A histidine at the end of a helix marks this site on an aryl carrier-like protein from Klugiella xanthotipulae. The face of another helix and a proline-rich loop near the N-terminus complete the surface, and the binder was a nanobody. All structures and binding effects described here came from computation, not experiment.

Target sequence: MIFTPDSPPPTAAEARELIVHLAERYVPGVRELPGSTDLADHGLGSIELMSLTSQLRAHGCDLTFIDLIDAPSIEAWVALLTRGAVT

Starting nanobody: QVQLVESGGGLVQAGGSLRLSCAASGFTDDINEMAWYRQAPGKEREWVAAILIVLGLTKYADSVKGRFTISRDNAKNTVYLQMNSLKPEDTAVYYCYVRSYGEYWGQGTQVTVSA

Structure prediction before any mutation:
């Protein structure tokens, strides 16, 4: 579902790499931060989050702005991308 | 206008190799993902391999792991599927898939592996 139809869901490592790759433009150094870091405290405002949501959707991630803002951390977003791996 | 053109299919003996190509043209947005699917007669379409363009990340179905290799040529927006050690079970129509600002499918190329 996420990336390609009918493919296995991404592993946590794959999801993290995509998320970090996209988030780095808004939060420089995000790769070195603890996964639980609240990114709102690191410059990820509403405009940046909307852009990030759009980019994740363009990669086939089935996420919404609300999903991301509810817990704005790499760890939480990885969990969202890797859940729902039910056939 | 967007076009996906598959080529490289054919008839080959078990143990042989084939290389499929998918040339993508007419895309005005970034290509984010390219993949191969296959569908054997009387079966549902199944995912075979994918490449996530921004990371260069490749993934394979368990049934082809170690035998098939997906790769790309960014200069030509072309993805390849190198299929080695082919088995009769690999017989199917192989479809190219692209994710850009939408999802796009090729018309398919037949691969037939004889015993």
């Amino acid at each position: 579902m996420i990336f390609t139809p009918d493919s296995p869901p991404p592993t946590a490592a794959e999801a993290r790499e995509l998320i970090v790759h996209l988030a780095e433009r808004y939060v420089p150094g995000v790769r070195e931060l603890p996964g639980s870091t609240d990114l709102a405290d690191h410059g990820l405002g509403s405009i940046e989050l909307m852009s990030l949501t759009s980019q994740l959707r363009a990669h086939g991630c089935d996420l919404t702005f609300i999903d991301l803002i509810d817990a704005p951390s790499i760890e939480a977003w990885v969990a969202l991308l890797t859940r729902g791996a039910v056939t | 206008q967007v076009q996906l053109v598959e080529s490289g299919g054919g008839l080959v003996q078990a143990g042989g190799s084939l290389r499929l190509s998918c040339a993508a043209s007419g895309f005005t947005d970034d290509i984010n993902e390219m993949a191969w699917y296959r569908q054997a007669p009387g079966k549902e379409r199944e995912w075979v391999a994918a490449i996530l363009i921004v990371l260069g990340l490749t993934k394979y179905a368990d049934s082809v792991k170690g035998r098939f290799t997906i790769s790309r040529d960014n200069a030509k927006n072309t993805v390849y599927l190198q299929m080695n050690s082919l088995k009769p079970e690999d017989t199917a129509v192989y479809y190219c898939y692209v994710r850009s600002y939408g999802e796009y499918w090729g018309q398919g190329t037949q691969v037939t592996v004889s015993a």

Numbering is sequential along each chain, not by an antibody scheme, and residues belong to the nanobody unless labelled as the target's. Initially, CDR1 and CDR3 reached the target's H59 and N-terminal loop, framework residues lined that loop, and CDR2 covered the helix running through target E14 and H21. Each variant was built on the baseline, the best design up to that point.

Against the target, E33Y with I53T made for an essentially unchanged binder in the prediction. In CDR1, E33 had rested on target F3 and hydrogen-bonded to the backbone of target T4, whereas tyrosine only leaned on T4. Position 53 in CDR2 had no lasting contact either way. The starting design remained the baseline.

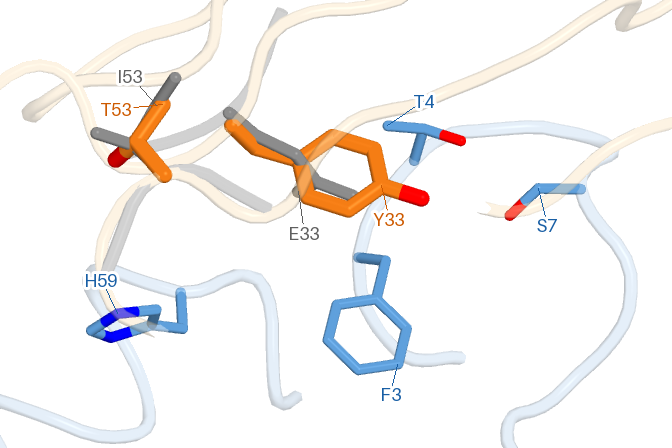
E33Y and I53T near target F3, T4 and H59, with old side chains gray, new ones orange and target residues blue. Each close-up shows one of several predicted models, with close polar atoms joined by dashes; the discussion ignores those that don't recur across predictions.

If N32Y and E103L were made, binding would probably be compromised. N32 in CDR1 had hydrogen-bonded to the backbone of target A58 and lain against target H59, while E103 in CDR3 only grazed target P5. The variant could not be placed reliably, so losing the asparagine's bond was only a possible cause.

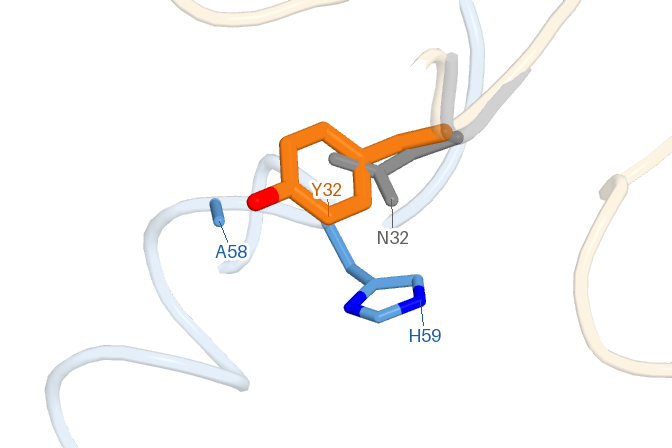
N32Y beside target A58 and H59.

For L57P with S100D, the predicted call was weakened binding. L57 in CDR2 had rested against target E14, and S100 in CDR3 had brushed target A58. No dependable complex emerged. Proline may have distorted CDR2, or aspartate may have been unwelcome near the helix end.

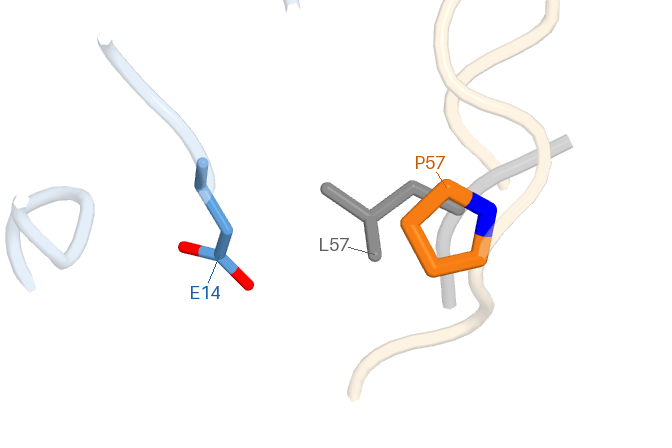
L57P beside target E14.

When E33W and V54I were introduced, the computed verdict was improvement. Tryptophan lay against target T4 and hydrogen-bonded to the backbone of target H59, bridging loop and helix in place of glutamate's links to target F3 and T4. In CDR2, I54 kept valine's contact with target H21 but not with H59, and K59 lost its backbone bond to target P9. The bridge may have outweighed these losses, and the pair entered the baseline.

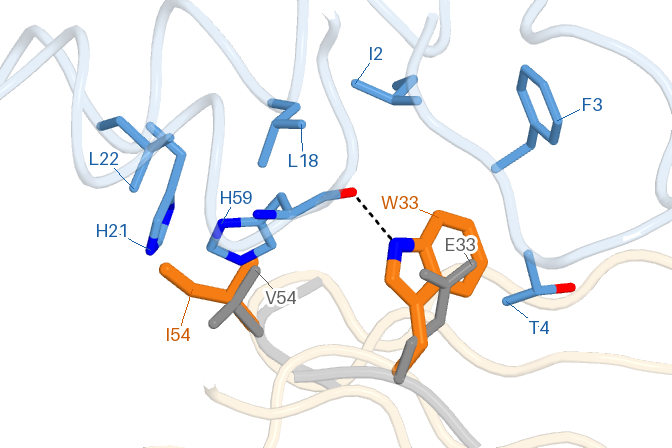
E33W and V54I among target F3, T4, H21 and H59.

I54Y with R99L made for a worse predicted binder. Tyrosine scarcely reached target H21, where isoleucine had sat snugly. In CDR3, leucine kept arginine's contact with target H59 but not with G60. Both substitutions thinned the interface, so either could have been responsible.

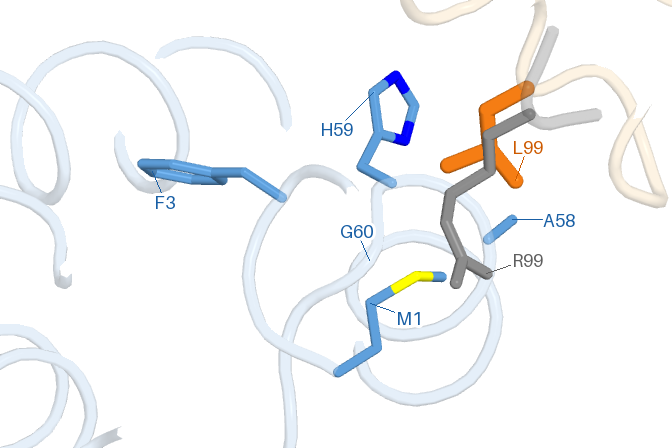
R99L near target H59 and G60.

If I54T and K59L were made, binding would probably be severely compromised. Threonine offered less nonpolar surface for target H21, and leucine could not reproduce the salt bridge from K59 to target E14. The lost charge pair was a plausible cause, though there was no trustworthy structure to check.

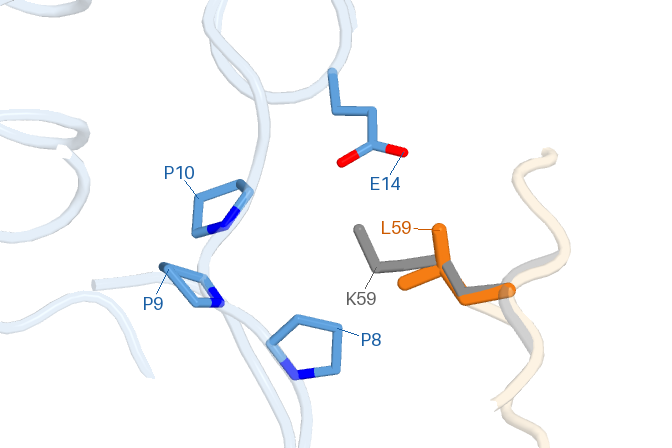
K59L near target P8 and E14, with the variant overlaid on the earlier design's pose.

The computed call on W33Y with L57K was greatly weakened binding. The substitutions removed tryptophan's bond to the target H59 backbone and leucine's contact with target E14, and the complex became uncertain. Lysine might seem a natural partner for that glutamate, but any attraction did not rescue this variant.

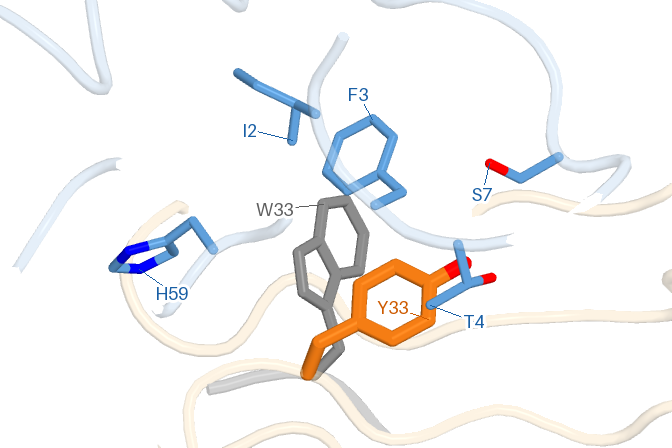
W33Y near target T4 and H59.

With N32P, I54Y and R99Y, the predicted verdict was severe impairment. The original residues had touched target A58 and H59, target H21, and target H59 and G60, respectively. No reliable arrangement was found, perhaps because both flanks of target H59 were disturbed at once.

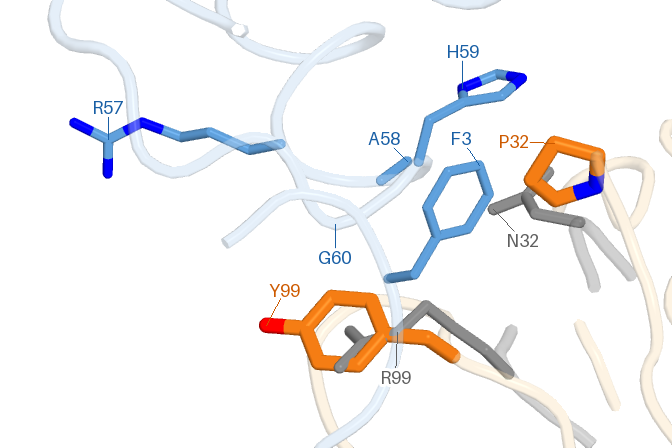
R99Y and N32P around target A58, H59 and G60.

L57N with Y97S made for a far worse binder in the model. Y97 in CDR3 had covered target T4 and P5, and L57 had lain along target E14. Aromatic rings stack well on proline, and these small polar replacements probably gave up useful surface, although the variant's placement was too doubtful to confirm it.

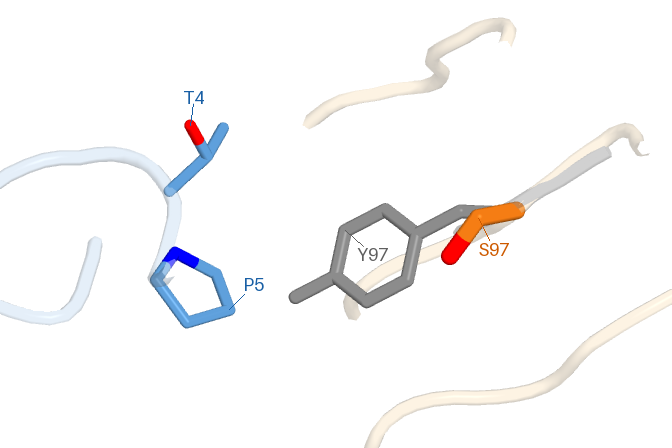
Y97S beside target T4 and P5.

If N32L and L52D were made, binding would probably suffer badly. Leucine could not supply asparagine's side-chain bond to the target A58 backbone. Aspartate put a charge in CDR2 where L52 had skimmed target L18 and H59, and shielding it from water may have been costly. The model gave no credible complex.

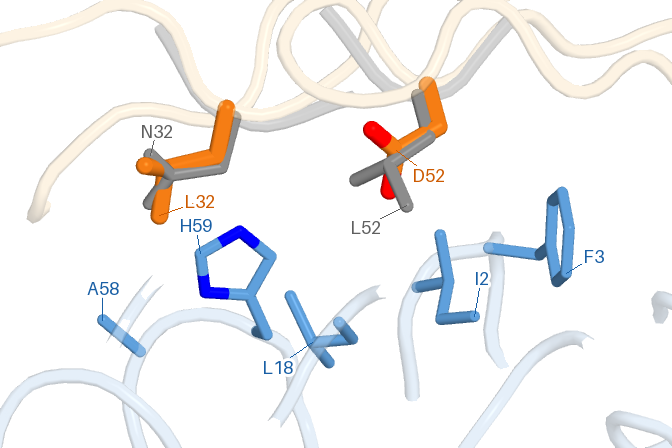
N32L and L52D near target L18, A58 and H59.

For A50S, R99I and S100G, the modelled call was weakened binding. S50 in CDR2 gained a hydrogen bond to target T4, which alanine had not steadily touched. However, I99 lost arginine's hold on target H59 and G60, and G100 lost serine's faint contact with target A58. The new bond apparently did not repay the retreat of CDR3.

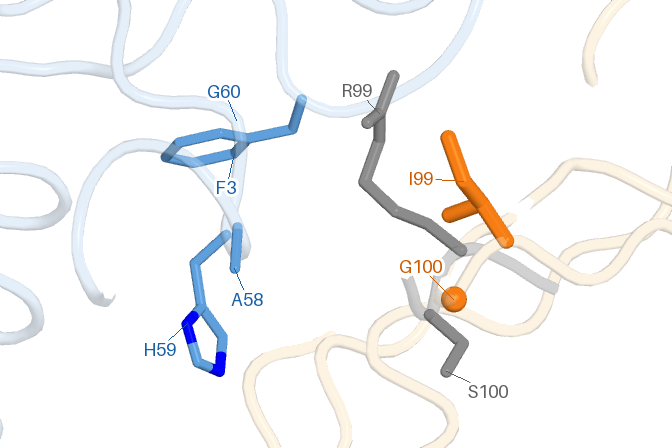
R99I and S100G near target A58, H59 and G60.

When W33T, L55T and L57Y were introduced, the computed verdict was impairment. T33 still touched target T4 but lost the bond to target H59. In CDR2, T55 kept target E17 and H21 but released L18. Y57 added a hydrogen bond to target E14, L52 settled against target M1 and L18, and K59 met target P8, yet these gains seemingly counted for less.

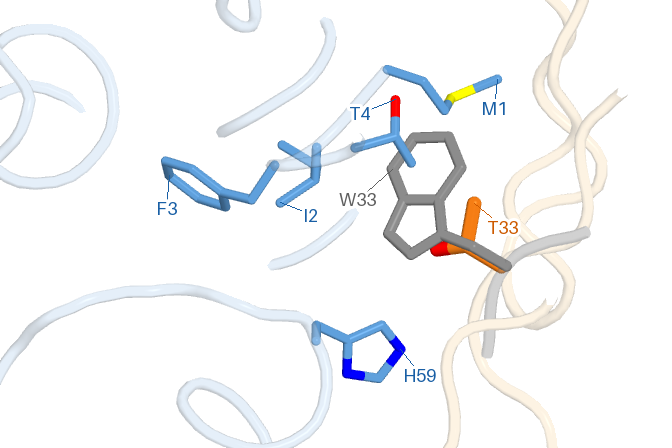
W33T near target T4 and H59.

K59S with R99I made for a far worse predicted binder, with no convincing placement. Serine gave up the salt bridge to target E14, and isoleucine displaced the arginine from target H59 and G60. R99I had already appeared in a milder setback, which cast suspicion on losing the lysine.

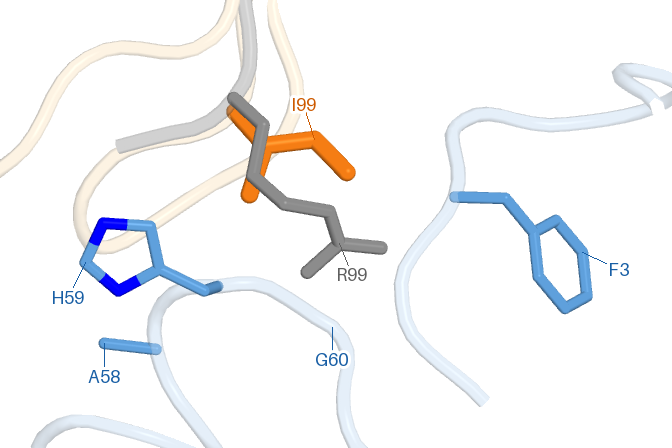
R99I near target H59 and G60, with the variant superimposed on the earlier design's pose.

If W33Y and I54V were made, binding would probably be compromised. Valine still met target H21 and tyrosine still met target T4, but the bond to the target H59 backbone disappeared. This setback was smaller than that of W33Y with L57K, suggesting that lysine at 57 had done harm of its own.

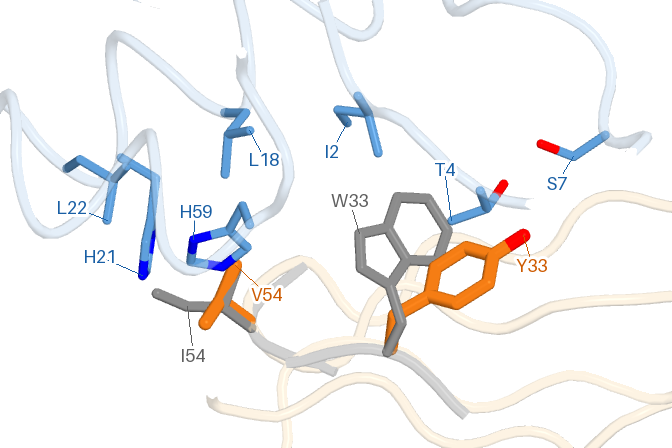
W33Y and I54V near target T4, H21 and H59.

The predicted call on I54L with R99N was weakened binding. L54 reached target L22 as well as H21, but N99 left target H59 and G60 and merely brushed A58. The nanobody shifted, bringing L52, K59 and Y101 against target H59, P8 and A58, respectively. That may have been a poor trade, since N32, W33 and framework Y37 lost their hydrogen bonds to the target backbone.

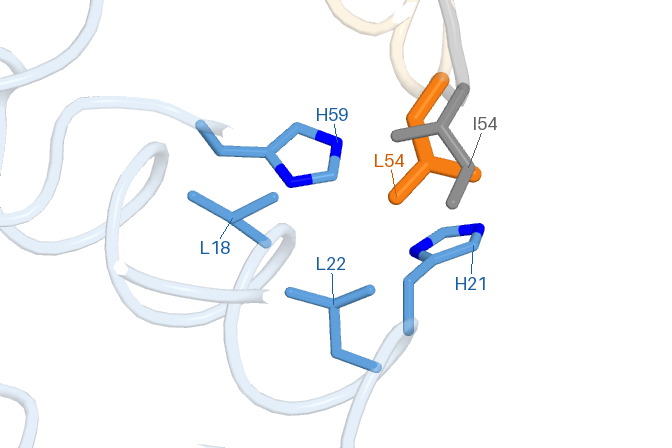
I54L among target L18, H21, L22 and H59.

With N32R, A50L and Y101F, the modelled verdict was improvement. R32 gave up asparagine's backbone bond but lay along target A58 and H59. L50 reached target F3, which alanine had not, while W33 gained a bond to that residue's backbone and K59 gained contact with it. Position 101 in CDR3 made no steady contact before or after. Closer enclosure of target F3 may have helped, and all three substitutions were carried forward.

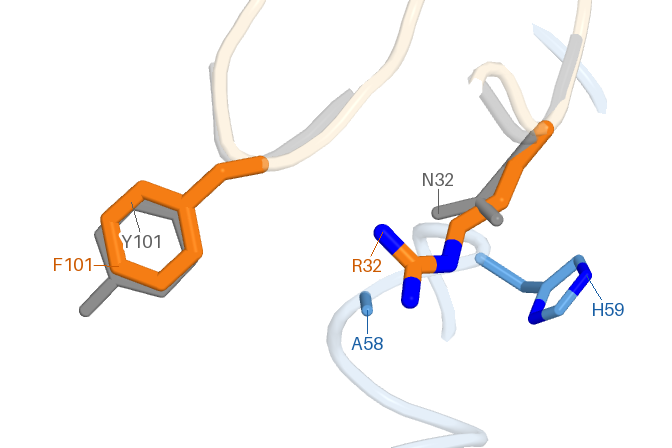
N32R and Y101F near target A58 and H59.

W33E with L52V made for a better predicted binder. Glutamate gave up tryptophan's backbone bonds, but lay against target F3, T4 and H59 and hydrogen-bonded to the histidine itself. V52 met target F3, where leucine had only skimmed target L18 and H59. A35 and L50 now touched target T4 and I54 reached target L22, while L50 and K59 left target F3 and R99 left target G60. The smaller side chains may have allowed a closer fit, and this became the baseline.

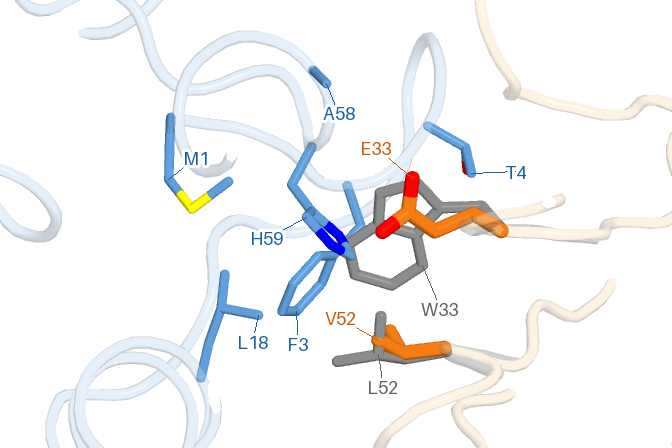
W33E and L52V near target F3, T4, L18 and H59.

If R32H and S100G were made, binding would probably be compromised. Histidine kept arginine's contacts with target A58 and H59, while glycine lost serine's light touch on A58. The likelier damage was indirect, as E33 lost its hydrogen bond to target H59 and R99 lost contact with it.

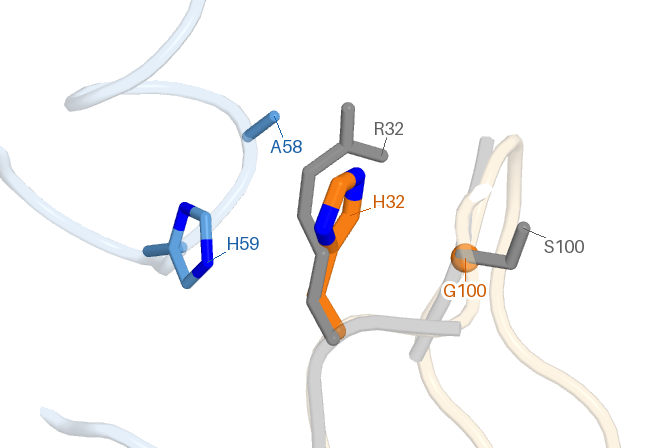
R32H and S100G beside target A58 and H59.

For R32N with V52L, the computed call was weakened binding. Asparagine recovered its bond to the target A58 backbone, leucine touched target F3 as valine had, and L50 and K59 returned to F3. Yet E33 again lost its bond to target H59, hinting that R32 helped to support it.

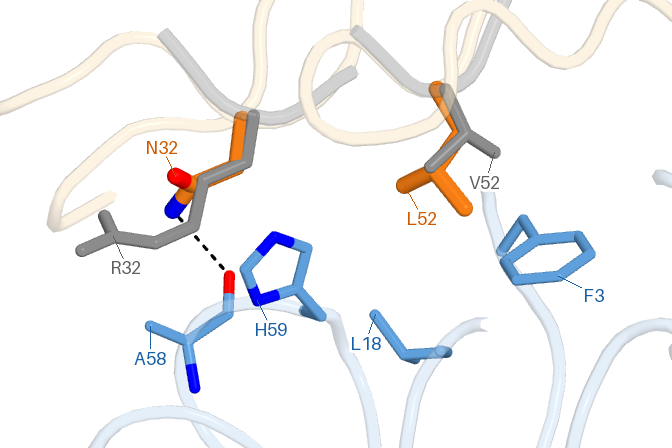
R32N and V52L near target F3, A58 and H59.

The best design overall was the variant that introduced W33E and L52V. It differed from the start by N32R, A50L, L52V, V54I and Y101F, with position 33 back at glutamate. It was predicted to bind far better than the starting nanobody, through a confidently modelled interface.

Final nanobody: QVQLVESGGGLVQAGGSLRLSCAASGFTDDIREMAWYRQAPGKEREWVALIVIILGLTKYADSVKGRFTISRDNAKNTVYLQMNSLKPEDTAVYYCYVRSFGEYWGQGTQVTVSA

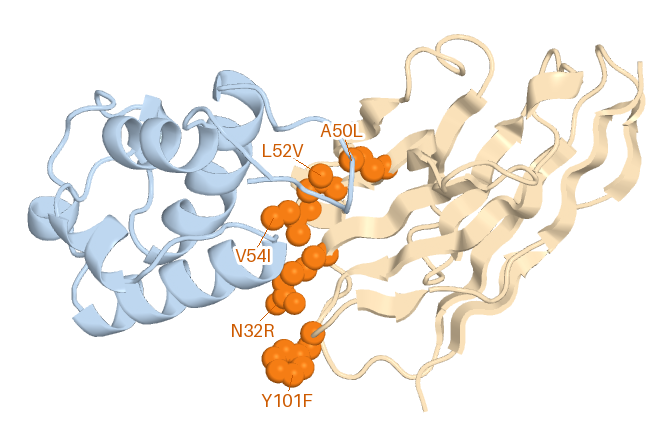
The whole final complex, with the target pale blue, the nanobody pale orange and side chains that differ from the start as orange spheres.

The predictions favored surrounding target H59 with long arginines at 32 and 99 and a hydrogen-bonding glutamate at 33. Along the target's N-terminal loop, they favored aliphatic L50 and V52 against T4 and F3, with aromatic Y37, Y97 and W47 lining T4 through P8. On the target helix from E14 to L22, they favored nonpolar I54, L55 and L57, with K59 supplying a positive charge for target E14.

Because substitutions were always tested in groups, these preferences describe combinations. The predictions argued against replacing K59 or R99, putting tyrosine at 54, shrinking Y97, or introducing polar or charged side chains at 52, 54, 55 and 57. They also favored preserving the network around target H59 over gaining an isolated hydrogen bond elsewhere.